Designing a minibinder for a Moorella DUF6431 domain-containing protein

Target sequence: MQLIFYTTVSPEEYCRQGKNFPFPKLDYCPNCRIKVPPQKHGFFDRNAITADFSGRILIRRYYCQYCHTTFSYLPSFCLPHFQYWLE

Starting binder sequence: GEEEIEEIKKLFKEIKELAEKKGFPVGANVNPGEKKIGGEKIYLNLVHSPSSKRDKKFHKFVEKEFKKLLKNITLETIKEFHKEIIEFLKSQ

Predicted complex (target, then binder):
């Protein structure tokens, strides 16, 4: 399940911070609404191509152990309206 | 400075709390930049789910307002962003 992650950080700085980026947390599961924050669930990498950036980025994942749903934080600079070349 | 950062954190906490009350799962935080040298770089972050039709309406509104914010990030424009998001949420 993809969540939209809006950030004021540039794609370059996002990549520079890597796993140390201070991702915002949800206080409850956005799928099943249980009031237990989803747990960190690692990262996967993908190509990101925008008008001003091309490179590999890390996508943060969270997991809800109660509904067994994985949530991926898709950065806003990767959204279709911002890039026509997203792989 | 620190006082402005704390004010901005309060604004984003208000967004998160009202969104939760209105049934929009939202995560939000505010972080000072890594560089303490030469000024305040502020990382404003907000995450939400665009899964339902109602959530997609909120997503499009947030996207519009966040794009405005990205053009010029100041305490004043952050306050305008907060005002618009709060007004939207109150109307829901």
């Amino acid at each position: 399940m993809q969540l939209i992650f809006y950030t004021t950080v540039s794609p370059e700085e996002y990549c520079r911070q890597g796993k140390n980026f201070p991702f915002p947390k949800l206080d409850y599961c956005p799928n099943c609404r249980i009031k237990v924050p989803p747990q960190k669930h690692g990262f996967f990498d993908r190509n990101a191509i925008t008008a001003d950036f091309s490179g590999r980025i890390l996508i943060r994942r969270y997991y809800c152990q109660y509904c067994h749903t994985t949530f991926s934080y898709l950065p806003s600079f990767c959204l279709p309206h911002f890039q026509y070349w997203l792989e | 400075g620190e006082e402005e950062i704390e004010e901005i954190k309060k604004l984003f906490k208000e967004i998160k709390e009202l969104a939760e009350k209105k049934g929009f799962p939202v995560g939000a935080n505010v972080n000072p930049g890594e560089k303490k040298i030469g000024g305040e770089k502020i990382y404003l972050n907000l995450v939400h789910s665009p899964s339902s039709k109602r959530d997609k309406k909120f997503h499009k509104f947030v996207e519009k307002e966040f794009k405005k914010l990205l053009k010029n990030i100041t305490l004043e424009t952050i306050k305008e962003f907060h005002k618009e998001i709060i007004e939207f949420l109150k109307s829901q």

Every structure and every effect on binding described here is predicted by computation, not measured.

1. Q: What does L44Y/E63S do to the starting binder, the first parent?
A: Computed binding goes down. On the binder's second strand, Y44 keeps the backbone hydrogen bonds to target T8 but loses leucine's packing against it. In the second helix, the short S63 still touches target Y6 but no longer reaches H81 or F82. Either loss could be responsible.

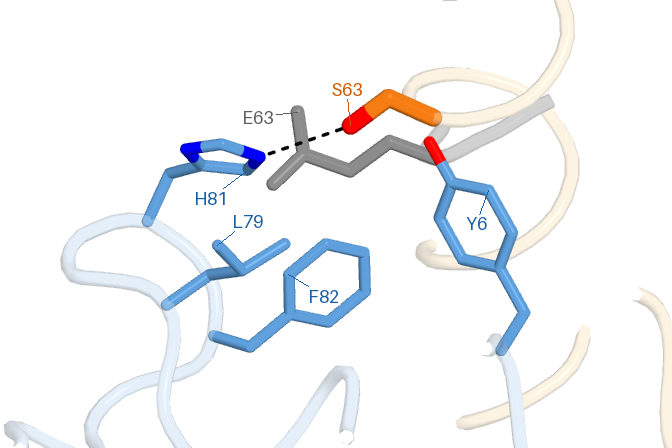
E63S beside target Y6, H81 and F82, with the old side chain gray, the new one orange and target residues blue. These views use one predicted model apiece and draw its polar contacts as dashes; the description keeps to bonds found in a majority of the models.

2. Q: How does K10R/E20R/E63S compare with the parent?
A: Computed binding is about level. In the binder's first helix, R20 turns a like-charge encounter with target D27 into a salt bridge, while position 10 has no lasting contact. S63 again gives up target H81 and F82, so a gain and a loss may cancel.

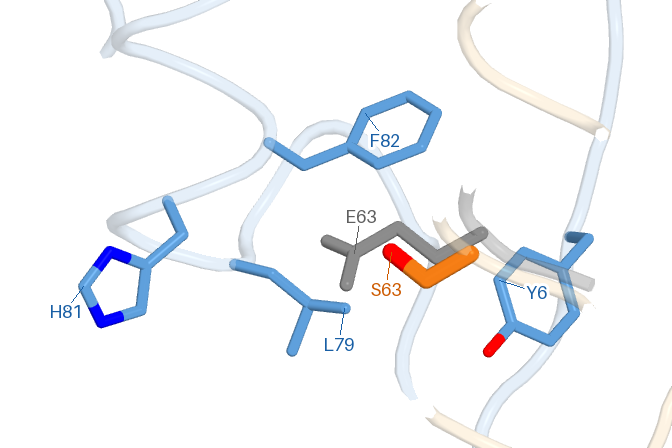
E63S with target Y6, L79, H81 and F82.

3. Q: What follows from Y43W/N45H/V47G, all on the second strand?
A: Computed binding drops sharply. Binder V47 sits among target L3, F5, P24, L26 and Y73, a hydrophobic patch that glycine has no side chain to fill. Binder W43 covers more surface but forfeits hydrogen bonds to target E13 and Q17, and H45 loses target F5. The vacated patch is a plausible cause, though not an isolated one.

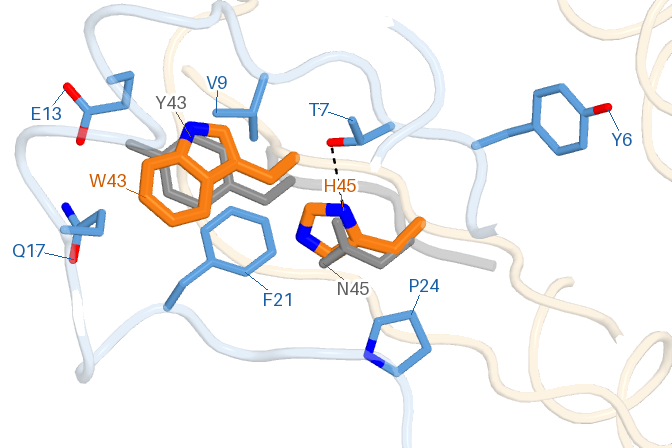
N45H and Y43W among target T7, E13, Q17, F21 and P24.

4. Q: How does G23D/N29Y/V47W fare?
A: It is expected to be a much weaker binder. W47 reaches target K25 but leaves L3, and Y29, on the binder's first strand, loses the hydrogen bond to target P22. Binder loop position 23 keeps its backbone bond to target R33. The new rings may be too bulky for a close fit.

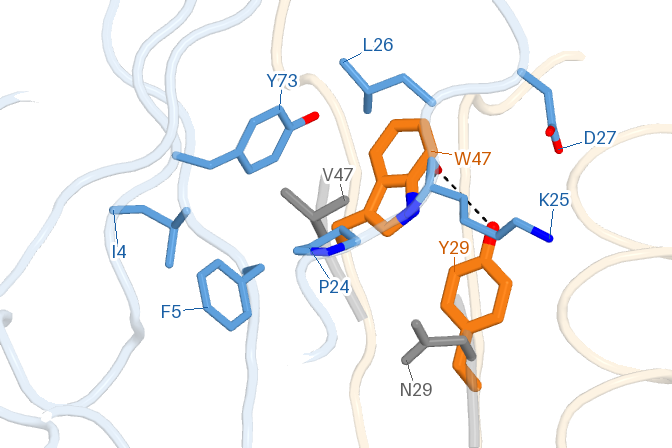
V47W and N29Y near target F5, P24, K25, L26 and Y73.

5. Q: What is the effect of H48F/H59Y?
A: Computed binding falls. Binder F48 preserves both the backbone pairing with target I4 and the contact with Y6. In the second helix, binder H59 rests against target I4 and hydrogen-bonds to Y6, whereas tyrosine only grazes Y6. That makes position 59 the likelier source of the decline.

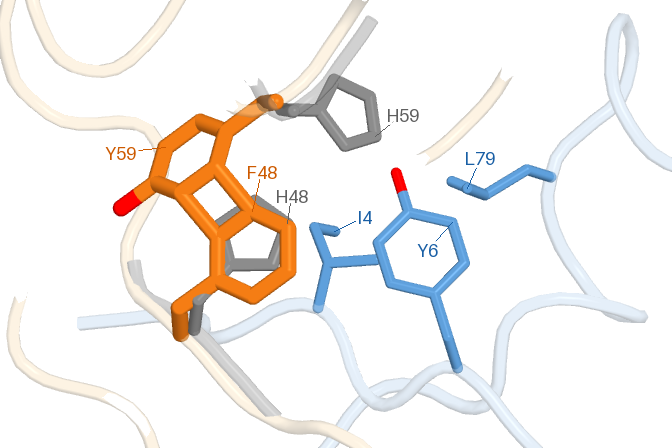
H48F and H59Y beside target I4, Y6 and L79.

6. Q: What happens with E34D/F66L?
A: Computed binding goes down steeply. Binder F66, in the second helix, lies across target Y6, T7 and T8, while leucine reaches only Y6. Binder E63 also loses packing. A new hydrogen bond from binder loop residue D34 to target S10 apparently cannot make up for these losses.

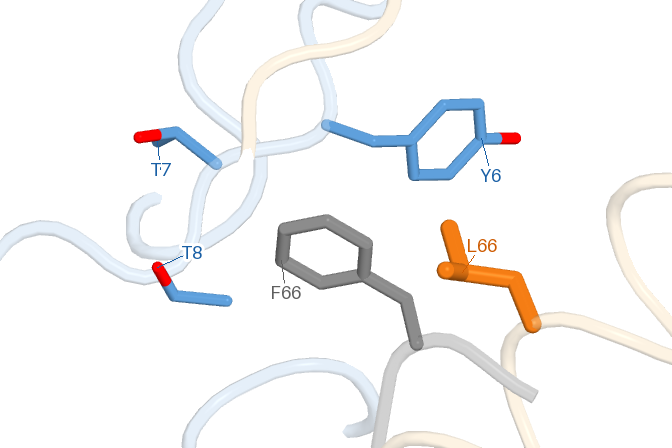
F66L against target Y6, T7 and T8.

7. Q: Where does A28Q/V62R lead?
A: A far weaker binder is expected, and no reliable complex is predicted. In the parent, A28 on the first strand lies just beside target P24 and K25, and V62 in the second helix contacts target Y6. Long polar side chains may crowd these sites, but the new contacts are unknown.

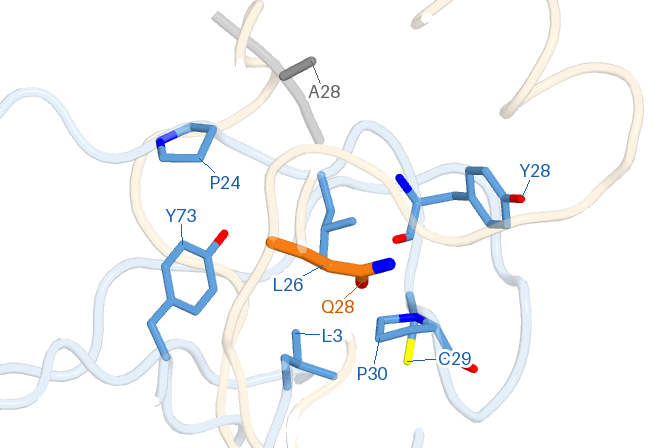
A28Q laid onto the parent's pose, near target L3, P24, L26 and Y73.

8. Q: What does E20A/L46V/V47F do?
A: Computed binding goes down by a wide margin. Binder F47 loses valine's hydrophobic contacts, and the strand's hydrogen bonds to target Y6, T7 and T8 disappear. Binder A20 hardly reaches target Y28. The two strand substitutions may together disrupt the pairing between the chains.

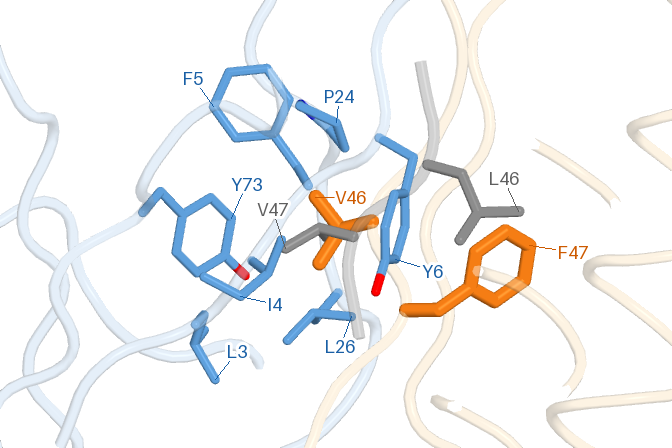
V47F and L46V with target L3, I4, F5, Y6 and Y73.

9. Q: How does the binder respond to K16L/P25S?
A: Its computed binding falls greatly, and its placement on the target becomes uncertain. The parent's K16, in the first helix, forms a salt bridge with target D27, and its loop residue P25 nestles against target Y28, P30 and R33. Leucine has no charge and serine little nonpolar surface, so both may contribute.

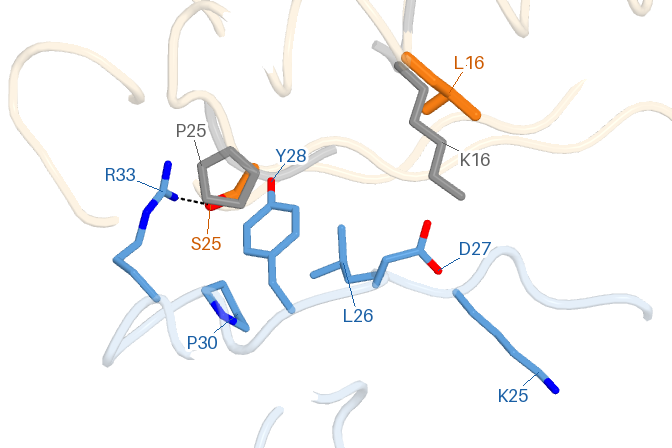
P25S and K16L with target D27, Y28, P30 and R33.

10. Q: What comes of P25V/H59L/F66S?
A: This design is expected to bind much more weakly. Binder V25 and L59 both retain packing, though L59 lacks histidine's side-chain hydrogen bond. S66 loses nearly all of phenylalanine's contact with target Y6 through T8. Together with design 6, this suggests that the ring matters.

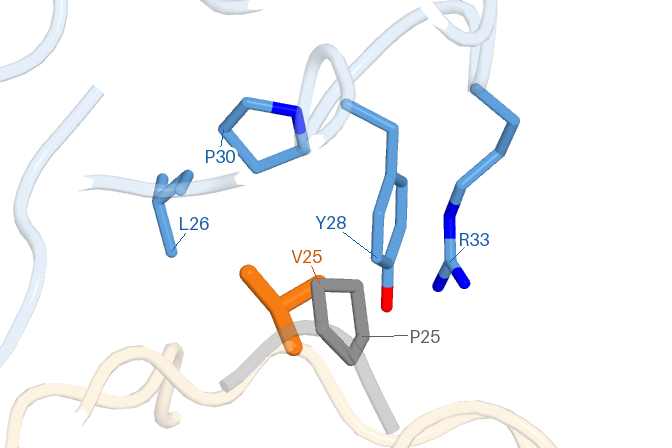
P25V beside target L26, Y28, P30 and R33.

11. Q: What about G27T/N45F?
A: Computed binding is far lower, with no dependable bound arrangement. The parent's N45 hydrogen-bonds to target T7 amid F5, F21 and P24, and its first-strand G27 skims target P24 through L26. Phenylalanine cannot make that bond, and both sites may lack room for more bulk.

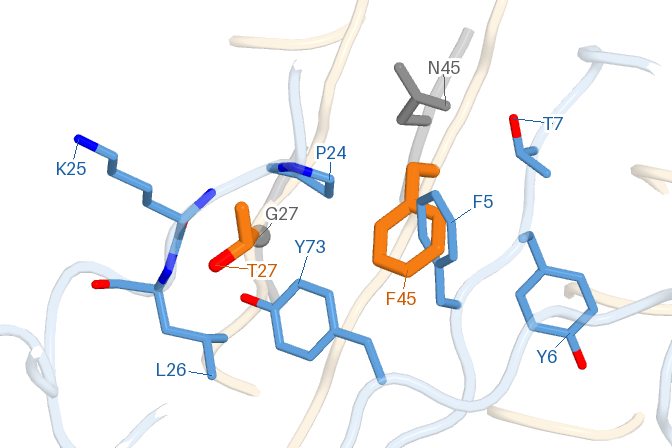
N45F and G27T laid onto the parent's pose, near target F5, T7, P24 and L26.

12. Q: How does E20N/H48L fare?
A: Computed binding goes up, and this design becomes the parent. Binder N20 stays against target Y28 without placing a negative charge beside D27. Binder L48 keeps the backbone pairing with target I4 and offers Y6 a nonpolar neighbor. Charge relief, more suitable packing or both could explain the gain.

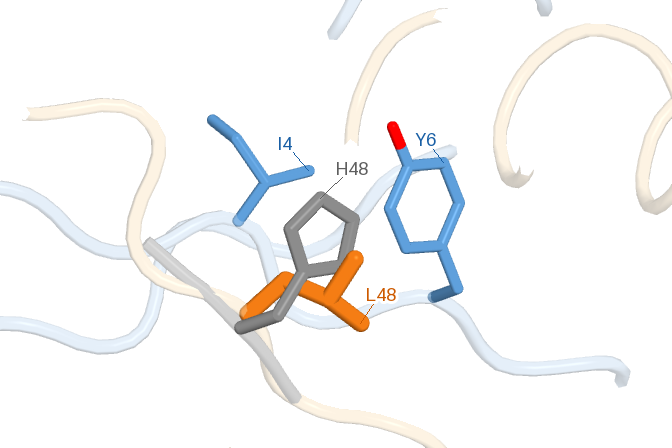
H48L next to target I4 and Y6.

13. Q: What does P25V/E63A do to the new parent?
A: Computed binding barely moves. Binder V25 keeps proline's contacts and adds target L26, while A63 retains target Y6 and loses F82. Both substitutions may be tolerated, or their effects may offset each other.

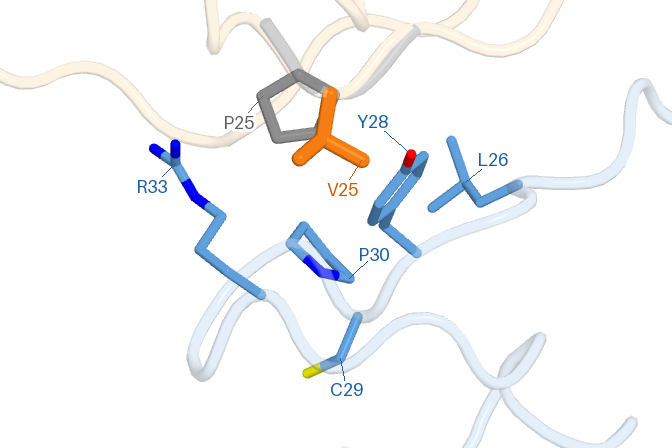
P25V among target L26, Y28, P30 and R33.

14. Q: What is the result of L44F/S49A/L70I?
A: It is expected to bind about as well as the parent. Binder F44 maintains the bonds and packing with target T8, and loop residue A49 meets target P30. In the second helix, I70 trades target T8 for Y84. The strand pairing survives, which may be why so little changes.

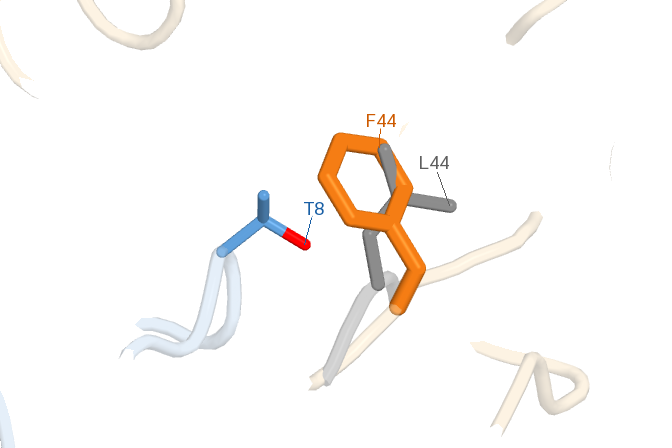
L44F beside target T8.

15. Q: How does S49F/L70N compare?
A: Computed binding stays roughly the same. Binder F49 spreads over target M1, L3, P30 and F71. However, binder positions 67 and 70 lose target F82, and binder D55 loses its salt bridge to target R33. The extra hydrophobic contact may only balance these losses.

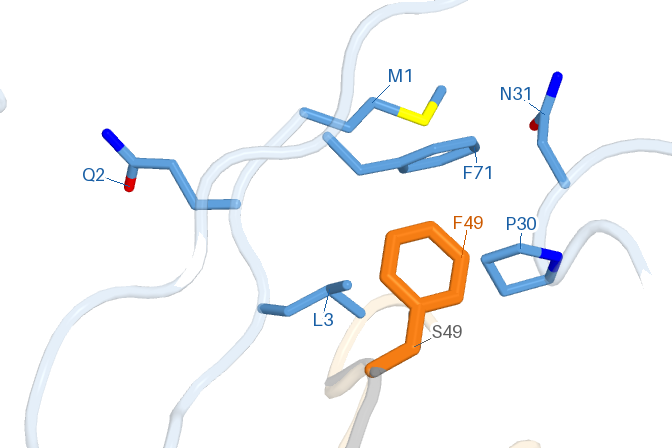
S49F among target M1, L3, P30 and F71.

16. Q: What follows from G23V/A28L/K35N?
A: A weaker binder is expected. V23 gains contact with target Y28, while binder L28 only brushes target P24 and loop position 35 stays unengaged. Elsewhere, binder L48, H59 and V62 all lose packing against target Y6, suggesting that the new loop contacts come at a cost across the interface.

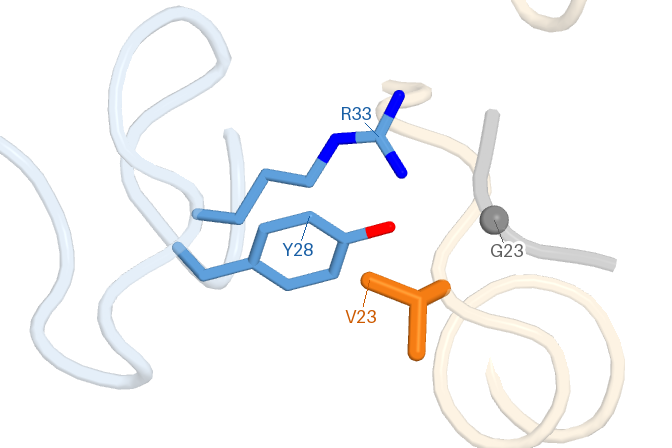
G23V with target Y28 and R33.

17. Q: What happens with P25M/A28L/N31Y?
A: Computed binding drops heavily. Binder M25 and first-strand Y31 keep their predecessors' partners, and L28 has no steady contact. Yet the binder shifts, breaking its K16 salt bridge to target D27 and its N29 bond to target P22. Every design that enlarges A28 declines, hinting at limited room, although none tests it alone.

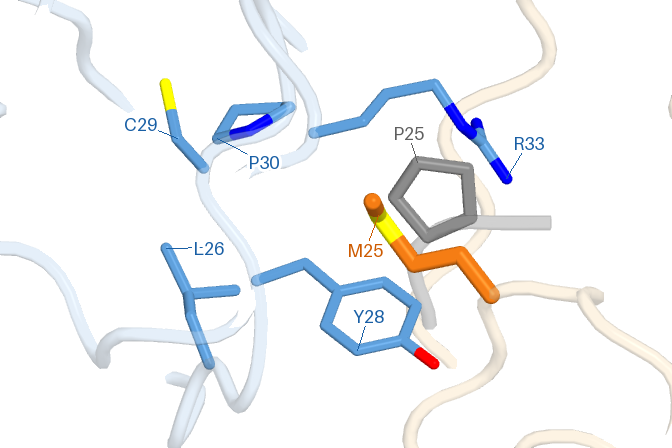
P25M near target Y28, P30 and R33.

18. Q: What is the effect of P25V/H59A/E63A?
A: It is expected to be a stronger binder and becomes the parent. V25 holds target Y28, P30 and R33, binder A63 touches target F82, and A59 hydrogen-bonds through its backbone to target Y6. Only H59A separates this from design 13, so it makes the difference in this setting. Binder L46 and P50 gain packing against target Y6 and I4, respectively, perhaps because alanine lets the chains settle closer.

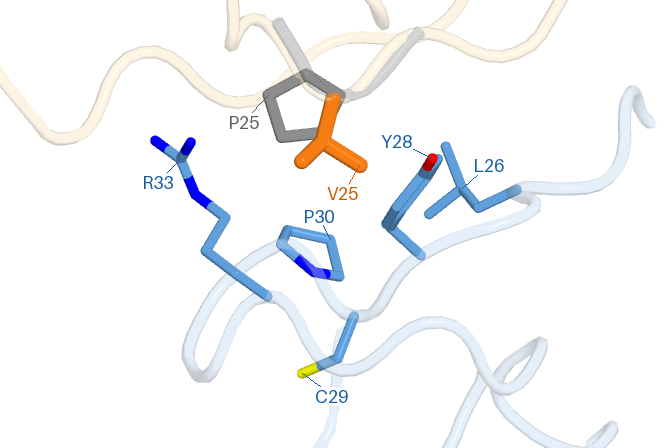
P25V with target Y28, C29, P30 and R33.

19. Q: What does I5E/L48V/P50V do to this parent?
A: Computed binding is essentially unchanged, and the parent stays. Binder V48 reproduces leucine's contacts with target I4 and Y6, loop residue V50 adds target Q2, and position 5 in the first helix remains off the interface. Modest nonpolar replacements seem to be tolerated at 48 and 50.

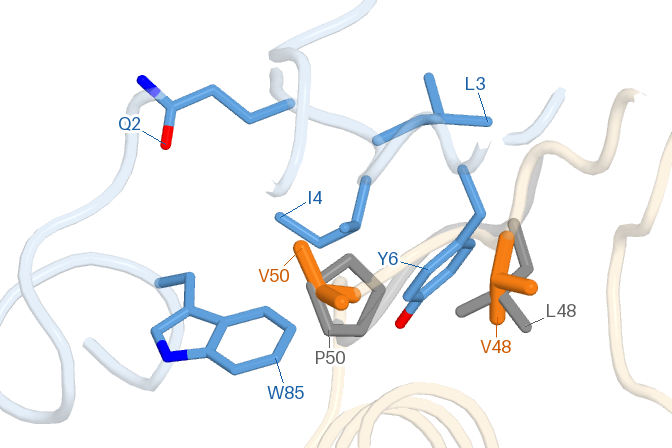
P50V and L48V near target Q2, I4 and Y6.

The best design overall is design 18, which carries E20N/P25V/H48L/H59A/E63A and is expected to be a stronger binder than the start.

Final binder sequence: GEEEIEEIKKLFKEIKELANKKGFVVGANVNPGEKKIGGEKIYLNLVLSPSSKRDKKFAKFVAKEFKKLLKNITLETIKEFHKEIIEFLKSQ

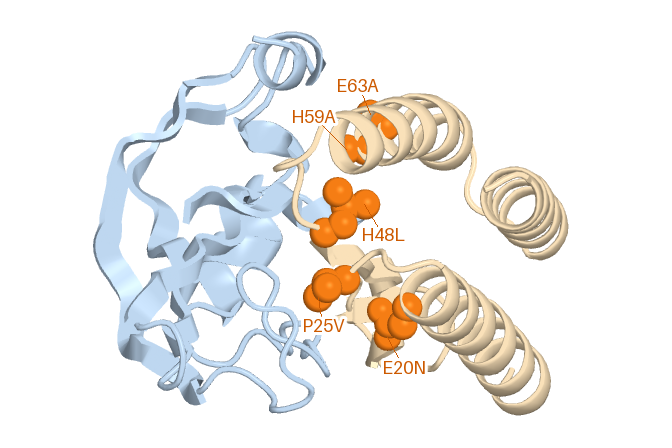
The final complex, with the target pale blue, the binder pale orange and side chains that differ from the start as orange spheres.

The predictions favor a binder strand that pairs with the target, joining the backbones of binder positions 44, 46 and 48 to target T8, Y6 and I4. Along it, they favor a compact hydrophobic valine at 47, hydrogen-bonding side chains at 43 and 45, and leucine or valine at 48. In the second helix, they favor an aromatic F66 over target Y6 through T8, with nonpolar V62 and alanines at 59 and 63 nearby. Facing target D27 through R33, the preferred binder has a positive K16, no negative charge at 20, and valine or proline at 25.

Lower computed binding accompanies glycine or large rings at binder position 47, added bulk at 27 through 29 or at 45, a smaller side chain at 66, and loss of the salt bridge to target D27. These are the changes to avoid, bearing in mind that each comes alongside other substitutions.